Reading a minibinder interface on ribosomal protein uS9

The surface this binder covers is a mostly helical face of the eukaryotic small ribosomal subunit protein uS9, where hydrophobic side chains lie among charged and polar ones. The binder is a helical protein of 83 residues. All structures and binding changes here are computed by a model, not measured.

Target sequence: MPSKGLLQSVQVFGRKKTATAVAHCKRGNGLIKVNGRPLEMIEPRTLWYKLLEPVLLLGKERFAGIDIRVRVKGGGHVAQTDAIRQSISKALVAYYQKYLCELEQVI

Starting binder: ESLFERIAEVLRRIDTPRARKAIEQIERIHRIFEEARREGEYDESWEELEDALYFILLKAVFREHPDHRELRRLLRLIAEEVQ

Predicted complex (target, then binder):
Amino acid sequence: MPSKGLLQSVQVFGRKKTATAVAHCKRGNGLIKVNGRPLEMIEPRTLWYKLLEPVLLLGKERFAGIDIRVRVKGGGHVAQTDAIRQSISKALVAYYQKYLCELEQVI
Amino acid sequence: ESLFERIAEVLRRIDTPRARKAIEQIERIHRIFEEARREGEYDESWEELEDALYFILLKAVFREHPDHRELRRLLRLIAEEVQ
Repeated sequence: MPSKGLLQSVQVFGRKKTATAVAHCKRGNGLIKVNGRPLEMIEPRTLWYKLLEPVLLLGKERFAGIDIRVRVKGGGHVAQTDAIRQSISKALVAYYQKYLCELEQVI
Repeated sequence: ESLFERIAEVLRRIDTPRARKAIEQIERIHRIFEEARREGEYDESWEELEDALYFILLKAVFREHPDHRELRRLLRLIAEEVQ
């Protein structure tokens, strides 16, 4: 049985102008939400397409084992989208650097 | 040389099924981000996402080749840039 020390998670921050985003990435089932809403529900759709397409390209194959939850405050829609993108980017690198190395050692 | 070109060259030398799949995905990602550059909306946050996606794909190949020095070097470089 894994101990609580195997509850793999990271928390990172993204920022653009006055917009701030906090991303929590943990082991999960491929869920991505922003401010409690699924990725597909974020407006405006044109900005979301620019964030969404690269993430969806990899989603089924690489993100199936993780959940990403983002909280964003401040700024306008463009600044918030940039902050979200930065937070997701940092969360992905941090999670995969920390926990994939640990998983490789388990093998 | 761009990060994309360096990654593609290393993965082609490895030439395993996982490396070939990673090349395909990296090329698709590269085309999407090149389109973003042409549209004039590319900035540091876009660059960080592009690099993070490359990191994930390289990490999957590195798992099969943990002694590969050039892969390890690329992974370290990208992680430092994305912070």

Every mutation is in the binder. Each candidate is built from and compared with the current lead, initially the starting design.

What happens on changing isoleucine 56 to glutamate?

Prediction: Binding is greatly impaired, and the model finds no reliable pose. Ile56, on the binder's third helix, nestles against target Arg62, Phe63, Leu92 and Tyr96. Burying a carboxylate in this largely hydrophobic patch probably costs too much.

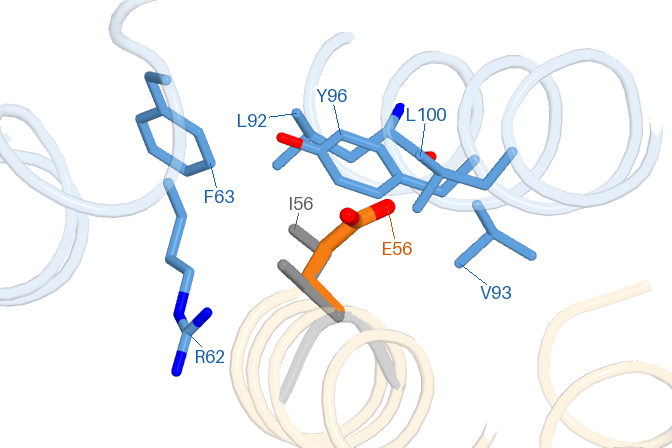
Isoleucine 56 to glutamate, overlaid on the earlier pose near target Phe63, Leu92 and Tyr96, with the old side chain gray, the new orange and target residues blue. These views use one predicted model apiece and draw its polar contacts as dashes; the text follows the consensus of the predictions, so the two can differ.

How does arginine 63 to alanine fare?

Prediction: Affinity increases, and this candidate becomes the current lead. Arginine rests against target Glu104, whereas alanine only grazes target Leu103. Binder Ile32, Leu49 and Ala60 gain contacts with target Leu57, Val55 and Ile107, respectively, so removing the long side chain may let hydrophobic surfaces settle together.

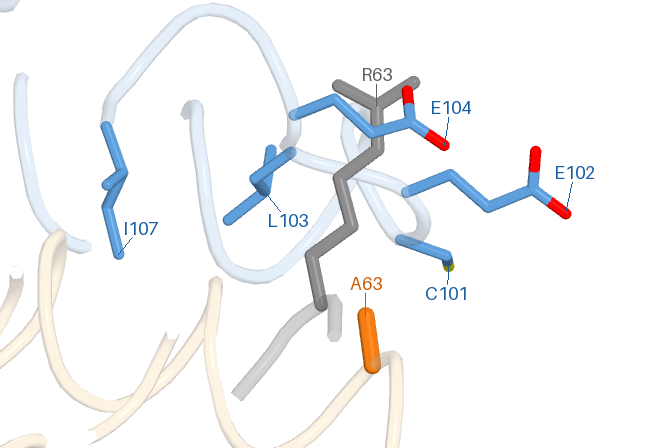
Arginine 63 to alanine, beside target Leu103, Glu104 and Ile107.

What follows from lysine 21 to phenylalanine, arginine 28 to lysine, leucine 53 to phenylalanine and alanine 63 to threonine?

Prediction: The candidate is far less likely to bind, with no dependable pose. In the current lead, binder Arg28 forms a salt bridge with target Glu61 and a hydrogen bond to the backbone of target Leu57, while binder Leu53 meets target Phe63. Lysine may not reproduce those bonds, and a ring at 53 may crowd its site, but neither mutation is isolated.

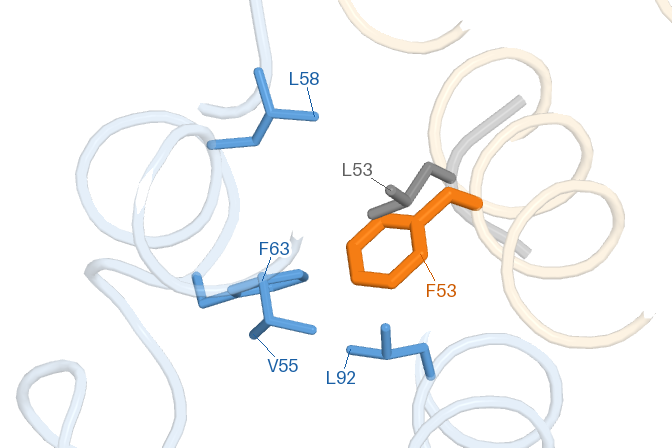
Leucine 53 to phenylalanine, overlaid on the earlier pose near target Val55, Leu58 and Phe63.

What about alanine 22 to phenylalanine, arginine 28 to lysine, serine 45 to aspartate and glutamine 83 to glutamate?

Prediction: Binding is sharply reduced, and no trustworthy pose emerges. Binder Ser45 sits against target Asp82 and hydrogen-bonds to target Arg85. Aspartate there could be repelled by Asp82, although the other mutations may contribute.

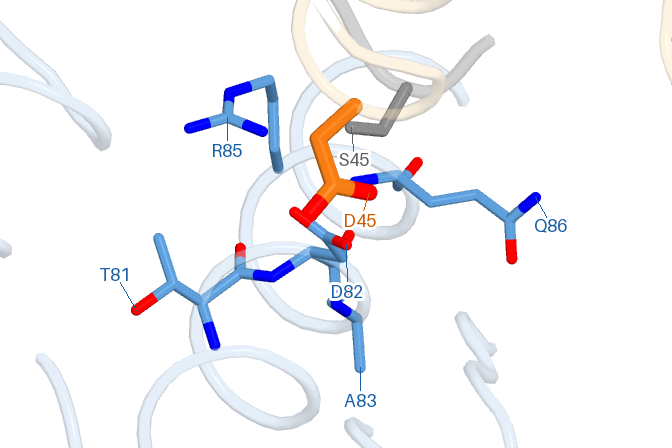
Serine 45 to aspartate, overlaid on the earlier pose near target Asp82 and Arg85.

How does the model judge isoleucine 29 to valine with glutamate 41 to methionine?

Prediction: Affinity decreases steeply. On the binder's second helix, the shorter Val29 nearly loses touch with target Leu58. In the following loop, Met41 trades a salt bridge with target Lys50 for packing against target Leu47 and Leu51. The binder shifts, and the new hydrophobic contacts apparently fail to compensate.

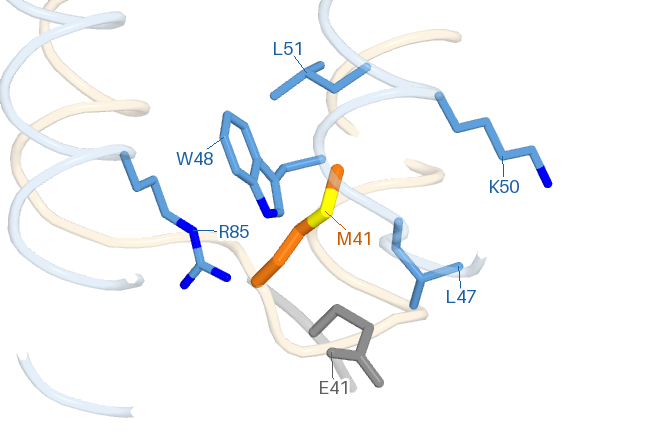
Glutamate 41 to methionine, near target Leu47, Lys50 and Leu51.

What does alanine 60 to tyrosine do?

Prediction: Binding is strongly impaired. Alanine fits against target Leu103 and Ile107, but tyrosine lies against target Arg62 instead. The pose moves, parting binder Ile29 from target Leu58 and binder Ile32 from target Pro54. The ring seems hard to accommodate among these neighbors.

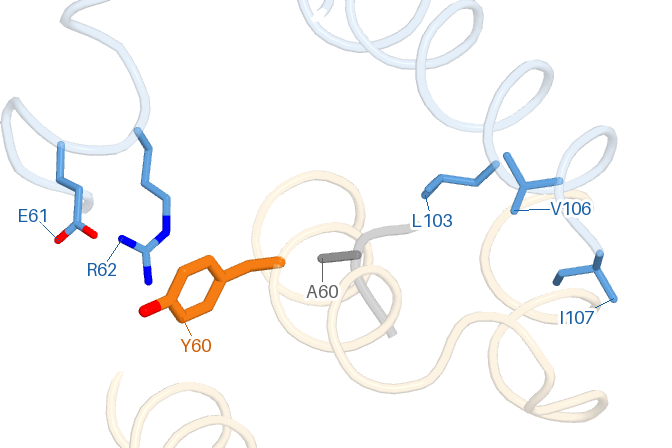
Alanine 60 to tyrosine, near target Arg62, Leu103 and Ile107.

What is the effect of leucine 57 to alanine?

Prediction: This candidate is much less likely to bind. Binder Leu57 only brushes target Arg62, Val106 and Ile107, and alanine brushes target Leu58. Yet the binder shifts, and its Ile29 and Ser45 lose contacts. Such light touches explain little; leucine may also support the binder's own helix packing.

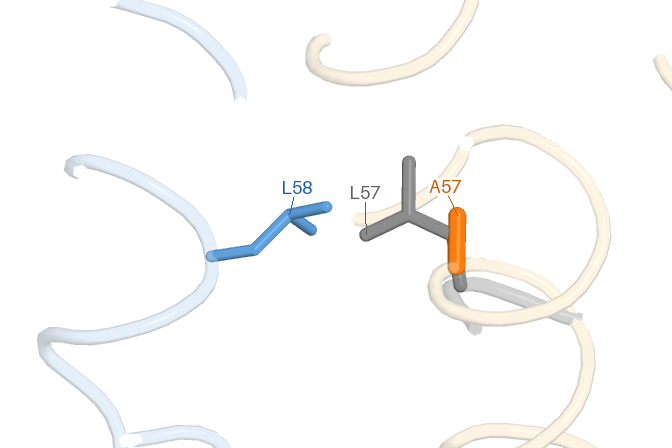
Leucine 57 to alanine, near target Leu58, with the old binder overlaid on the new pose.

How do isoleucine 32 to leucine and glutamate 48 to phenylalanine fare together?

Prediction: Binding is reduced. Binder Ile32 reaches target Pro54, Leu57 and Leu58, while leucine keeps only Pro54, suggesting that branching matters. Binder Phe48 replaces a hydrogen bond to target Gln86 with packing against Gln86 and Lys90. Either mutation could be responsible.

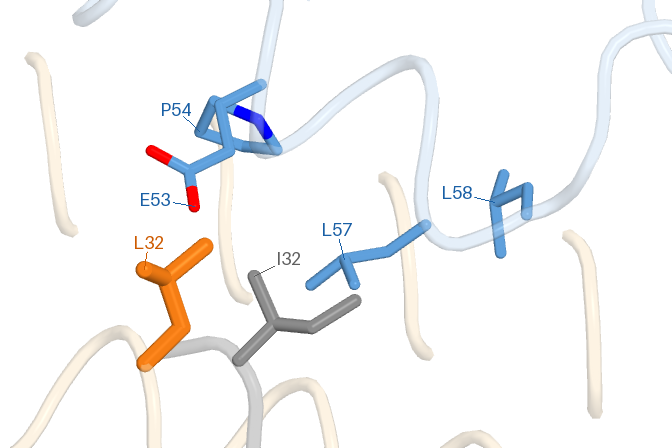
Isoleucine 32 to leucine, near target Pro54, Leu57 and Leu58.

What comes of alanine 22 to asparagine with lysine 59 to alanine?

Prediction: Affinity decreases greatly. Binder Asn22 gains a hydrogen bond to target Arg62, but position 59 gives up its packing against target Leu103 and only skims target Tyr96 and Leu100. Binder contacts with target Phe63 and Ile107 also disappear, possibly outweighing the new bond.

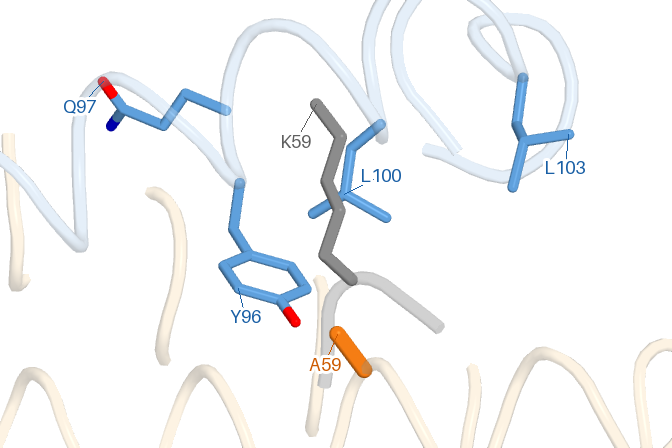
Lysine 59 to alanine, near target Tyr96, Leu100 and Leu103.

How does glutamine 25 to valine affect binding?

Prediction: Binding is severely impaired. Binder Gln25 hydrogen-bonds to target Arg62, which valine's side chain cannot do; it merely grazes target Leu58. The binder slides, bringing its Ile32 and Phe33 against target Leu51. In this lead, the hydrogen bond may help position the second helix.

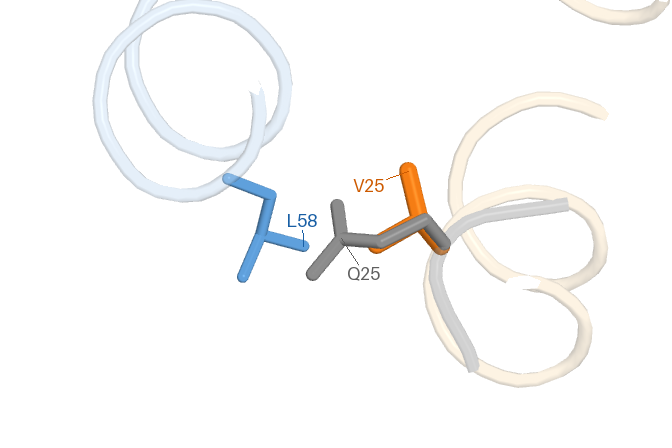
Glutamine 25 to valine, near target Leu58, with the old binder overlaid on the new pose.

What about glutamine 25 to arginine with glutamine 83 to lysine?

Prediction: The candidate is far less likely to bind. Binder Arg25 forms a salt bridge with target Glu61 in place of the bond to target Arg62, and the binder's terminal Lys83 finds no stable partner. The pose shifts and binder Ile29 and Ile32 lose hydrophobic contacts, so the charge pair may come at the expense of fit.

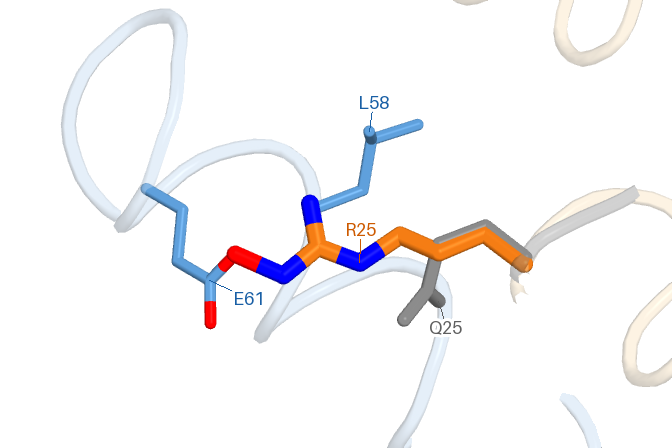
Glutamine 25 to arginine, near target Leu58 and Glu61, with the old binder overlaid on the new pose.

What follows from lysine 21 to glycine, isoleucine 32 to arginine, glutamate 48 to glutamine and phenylalanine 55 to leucine?

Prediction: Affinity decreases sharply. Binder Gly21 lets go of target Ile107, and Gln48 lacks the hydrogen bond to target Gln86. Binder Arg32 pairs with target Glu53 but leaves Pro54 and Leu58. At 55, phenylalanine's spread across target Val93, Tyr96 and Gln97 gives way to leucine touching Leu100. The pose moves, and no single cause can be assigned.

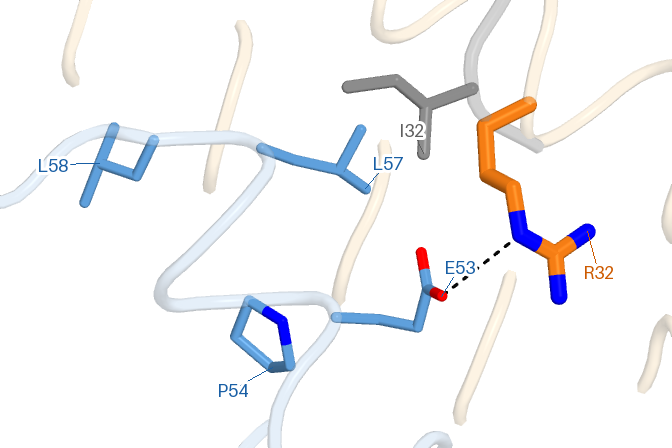
Isoleucine 32 to arginine, near target Glu53, Pro54 and Leu57.

How does the model judge glutamate 48 to methionine, isoleucine 56 to valine, lysine 59 to alanine and alanine 60 to tyrosine?

Prediction: Binding is improved, and all four mutations pass into the current lead. Binder Met48 lies along target Gln86, Ser89 and Lys90, and Val56 retains target Phe63 and Tyr96. Binder Tyr60 rests on target Arg62 and Tyr96, hydrogen-bonding to the latter. In the shifted pose, binder Ala59 and Phe62 meet target Leu100, and Phe62 also reaches target Ile107. Tyrosine alone impairs predicted binding, so smaller neighbors at 56 and 59 may make room for it, though no mutation can claim the credit.

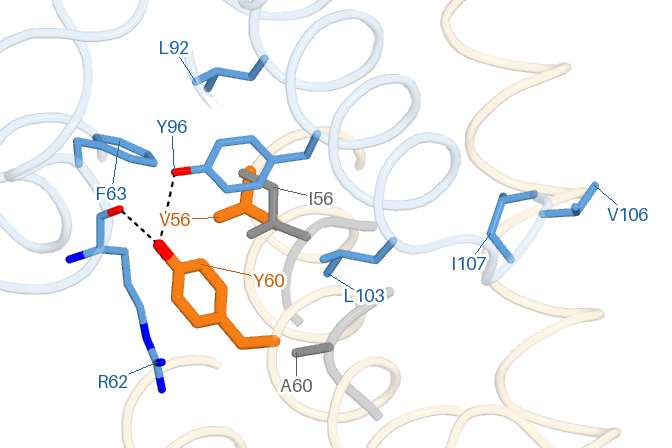
Isoleucine 56 to valine and alanine 60 to tyrosine, near target Arg62, Phe63 and Tyr96.

What does methionine 48 to phenylalanine do?

Prediction: Affinity decreases. Methionine spans target Gln86, Ser89 and Lys90, whereas the ring contacts only Gln86, and binder Phe62 loses target Ile107. A flexible chain probably follows this polar helix surface better than a rigid ring.

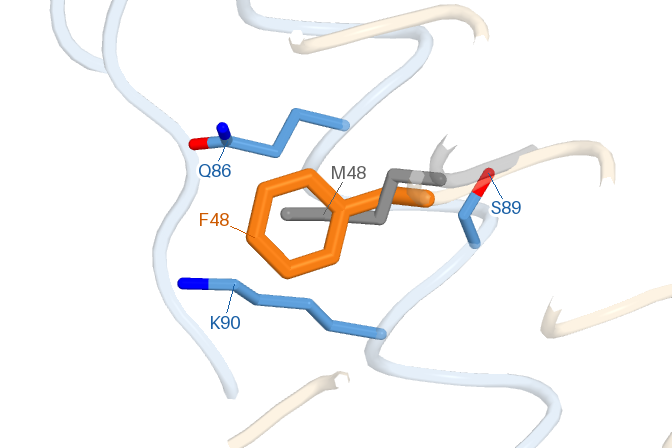
Methionine 48 to phenylalanine, near target Gln86, Ser89 and Lys90.

What happens with glutamine 25 to valine and leucine 49 to histidine?

Prediction: The candidate is more likely to bind and becomes the current lead. Binder Val25 gives up hydrogen bonds to target Glu61 and Arg62. Binder His49 keeps the packing against target Arg85 and hydrogen-bonds to target Ser89, where leucine can offer only its backbone. Binder Leu53 also gains target Val55. Histidine plausibly suits these polar neighbors, but the lead has changed since valine was tried alone, so the contributions cannot be separated.

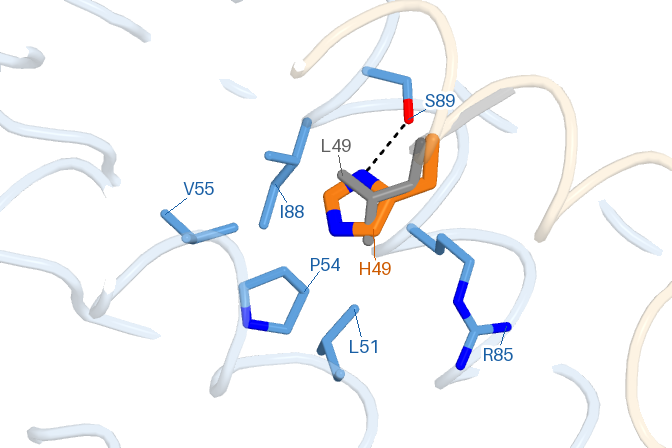
Leucine 49 to histidine, near target Val55, Arg85 and Ser89.

What comes of aspartate 43 to glutamate, methionine 48 to alanine, leucine 53 to lysine and tyrosine 60 to aspartate?

Prediction: Binding is greatly reduced, with no credible pose. Position 43 keeps a negative charge that in the lead lies near target Asp82, and alanine removes most of the side chain covering target Gln86 and Ser89. Binder Leu53 and Tyr60 contact target Val55 and Phe63, hydrophobic partners likely to suit charges poorly.

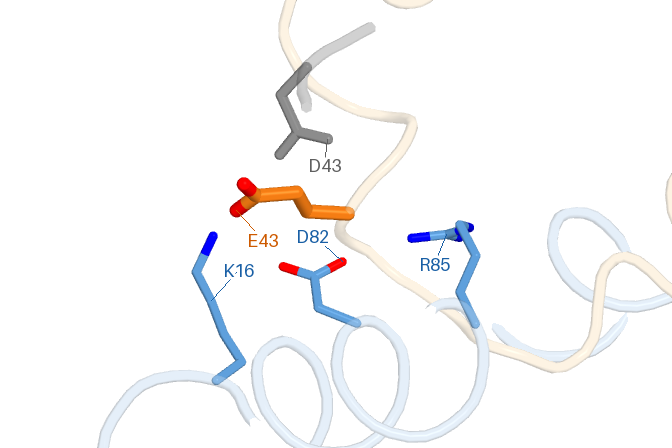
Aspartate 43 to glutamate, overlaid on the earlier pose near target Asp82 and Arg85.

How do alanine 52 to isoleucine and tyrosine 60 to phenylalanine fare?

Prediction: Affinity decreases substantially. Binder Ile52 extends alanine's contact with target Ser89 to Leu92 and Val93, while the ring at 60 moves from target Phe63 to Gly59. Binder Ser45 loses its hydrogen bond to target Arg85, and Met48 leaves target Gln86. Bulk at 52 may pry the helices apart, though the missing hydroxyl could also matter.

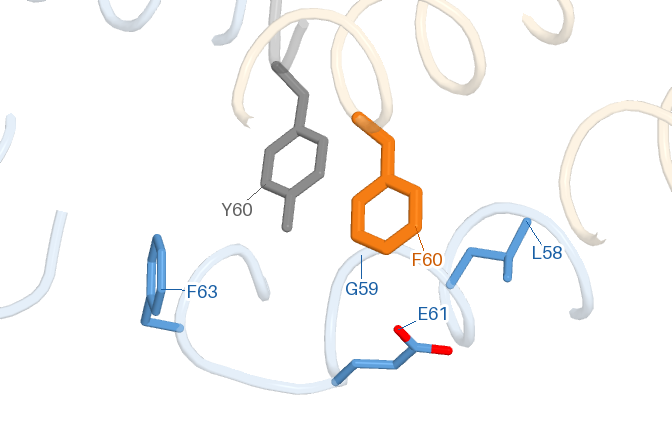
Tyrosine 60 to phenylalanine, near target Gly59 and Phe63.

What about alanine 22 to methionine with alanine 52 to glutamine?

Prediction: Binding is strongly impaired, and the model settles on no reliable pose. Binder Ala22 has no lasting target contact, whereas Ala52 sits against target Ser89. Crowding at 52 is therefore a plausible cause, but it is not isolated.

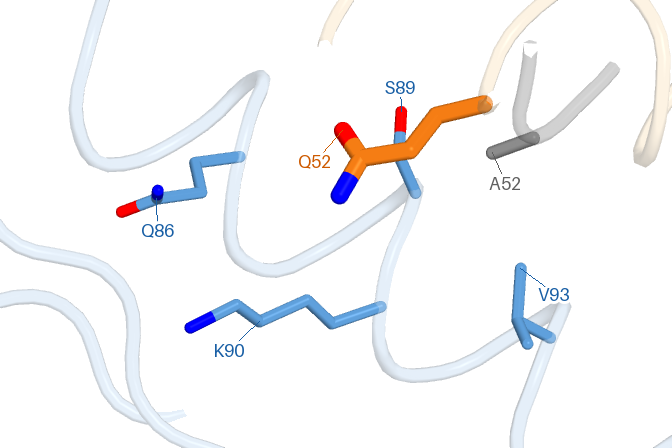
Alanine 52 to glutamine, overlaid on the earlier pose near target Ser89 and Val93.

The best design overall carries Val25, Met48, His49, Val56, Ala59, Tyr60 and Ala63. Its interface is modelled with confidence, and it is predicted to be far more likely to bind than the start.

Final binder: ESLFERIAEVLRRIDTPRARKAIEVIERIHRIFEEARREGEYDESWEMHEDALYFVLLAYVFAEHPDHRELRRLLRLIAEEVQ

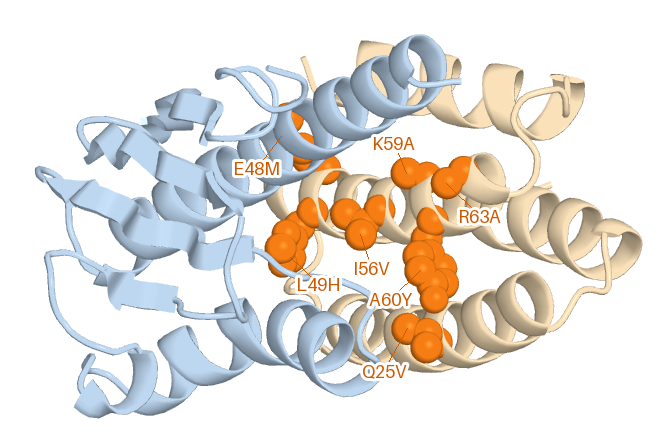
The final complex, with the target pale blue, the binder pale orange and side chains that differ from the start as orange spheres.

The predictions favor an interface carried by the binder's third helix. At one end, binder Ser45, Trp46 and His49 meet target Arg85, flexible Met48 covers target Gln86 and Ser89, and a small Ala52 sits against Ser89. Further along, the target appears to want nonpolar or aromatic partners: binder Leu53 for target Val55, Phe55 for Val93 and Tyr96, Val56 for Leu92 and Tyr96, Leu57 for Leu58, Tyr60 for Phe63, and Ala59 and Phe62 for Leu100. Alanine is favored over arginine at 63. From the flanking helices, binder Lys21 pairs with target Glu61, and binder Val82 meets target Lys90 and Val93.

The predictions argue against a negative charge at binder position 56, shortening Leu57 and phenylalanine at 48. Less certainly, they disfavor bulk at 52 and charges at 53 or 60. Tyr60 and Val25 each impair predicted binding alone yet belong to the best design, so they are favored only in combination with other mutations.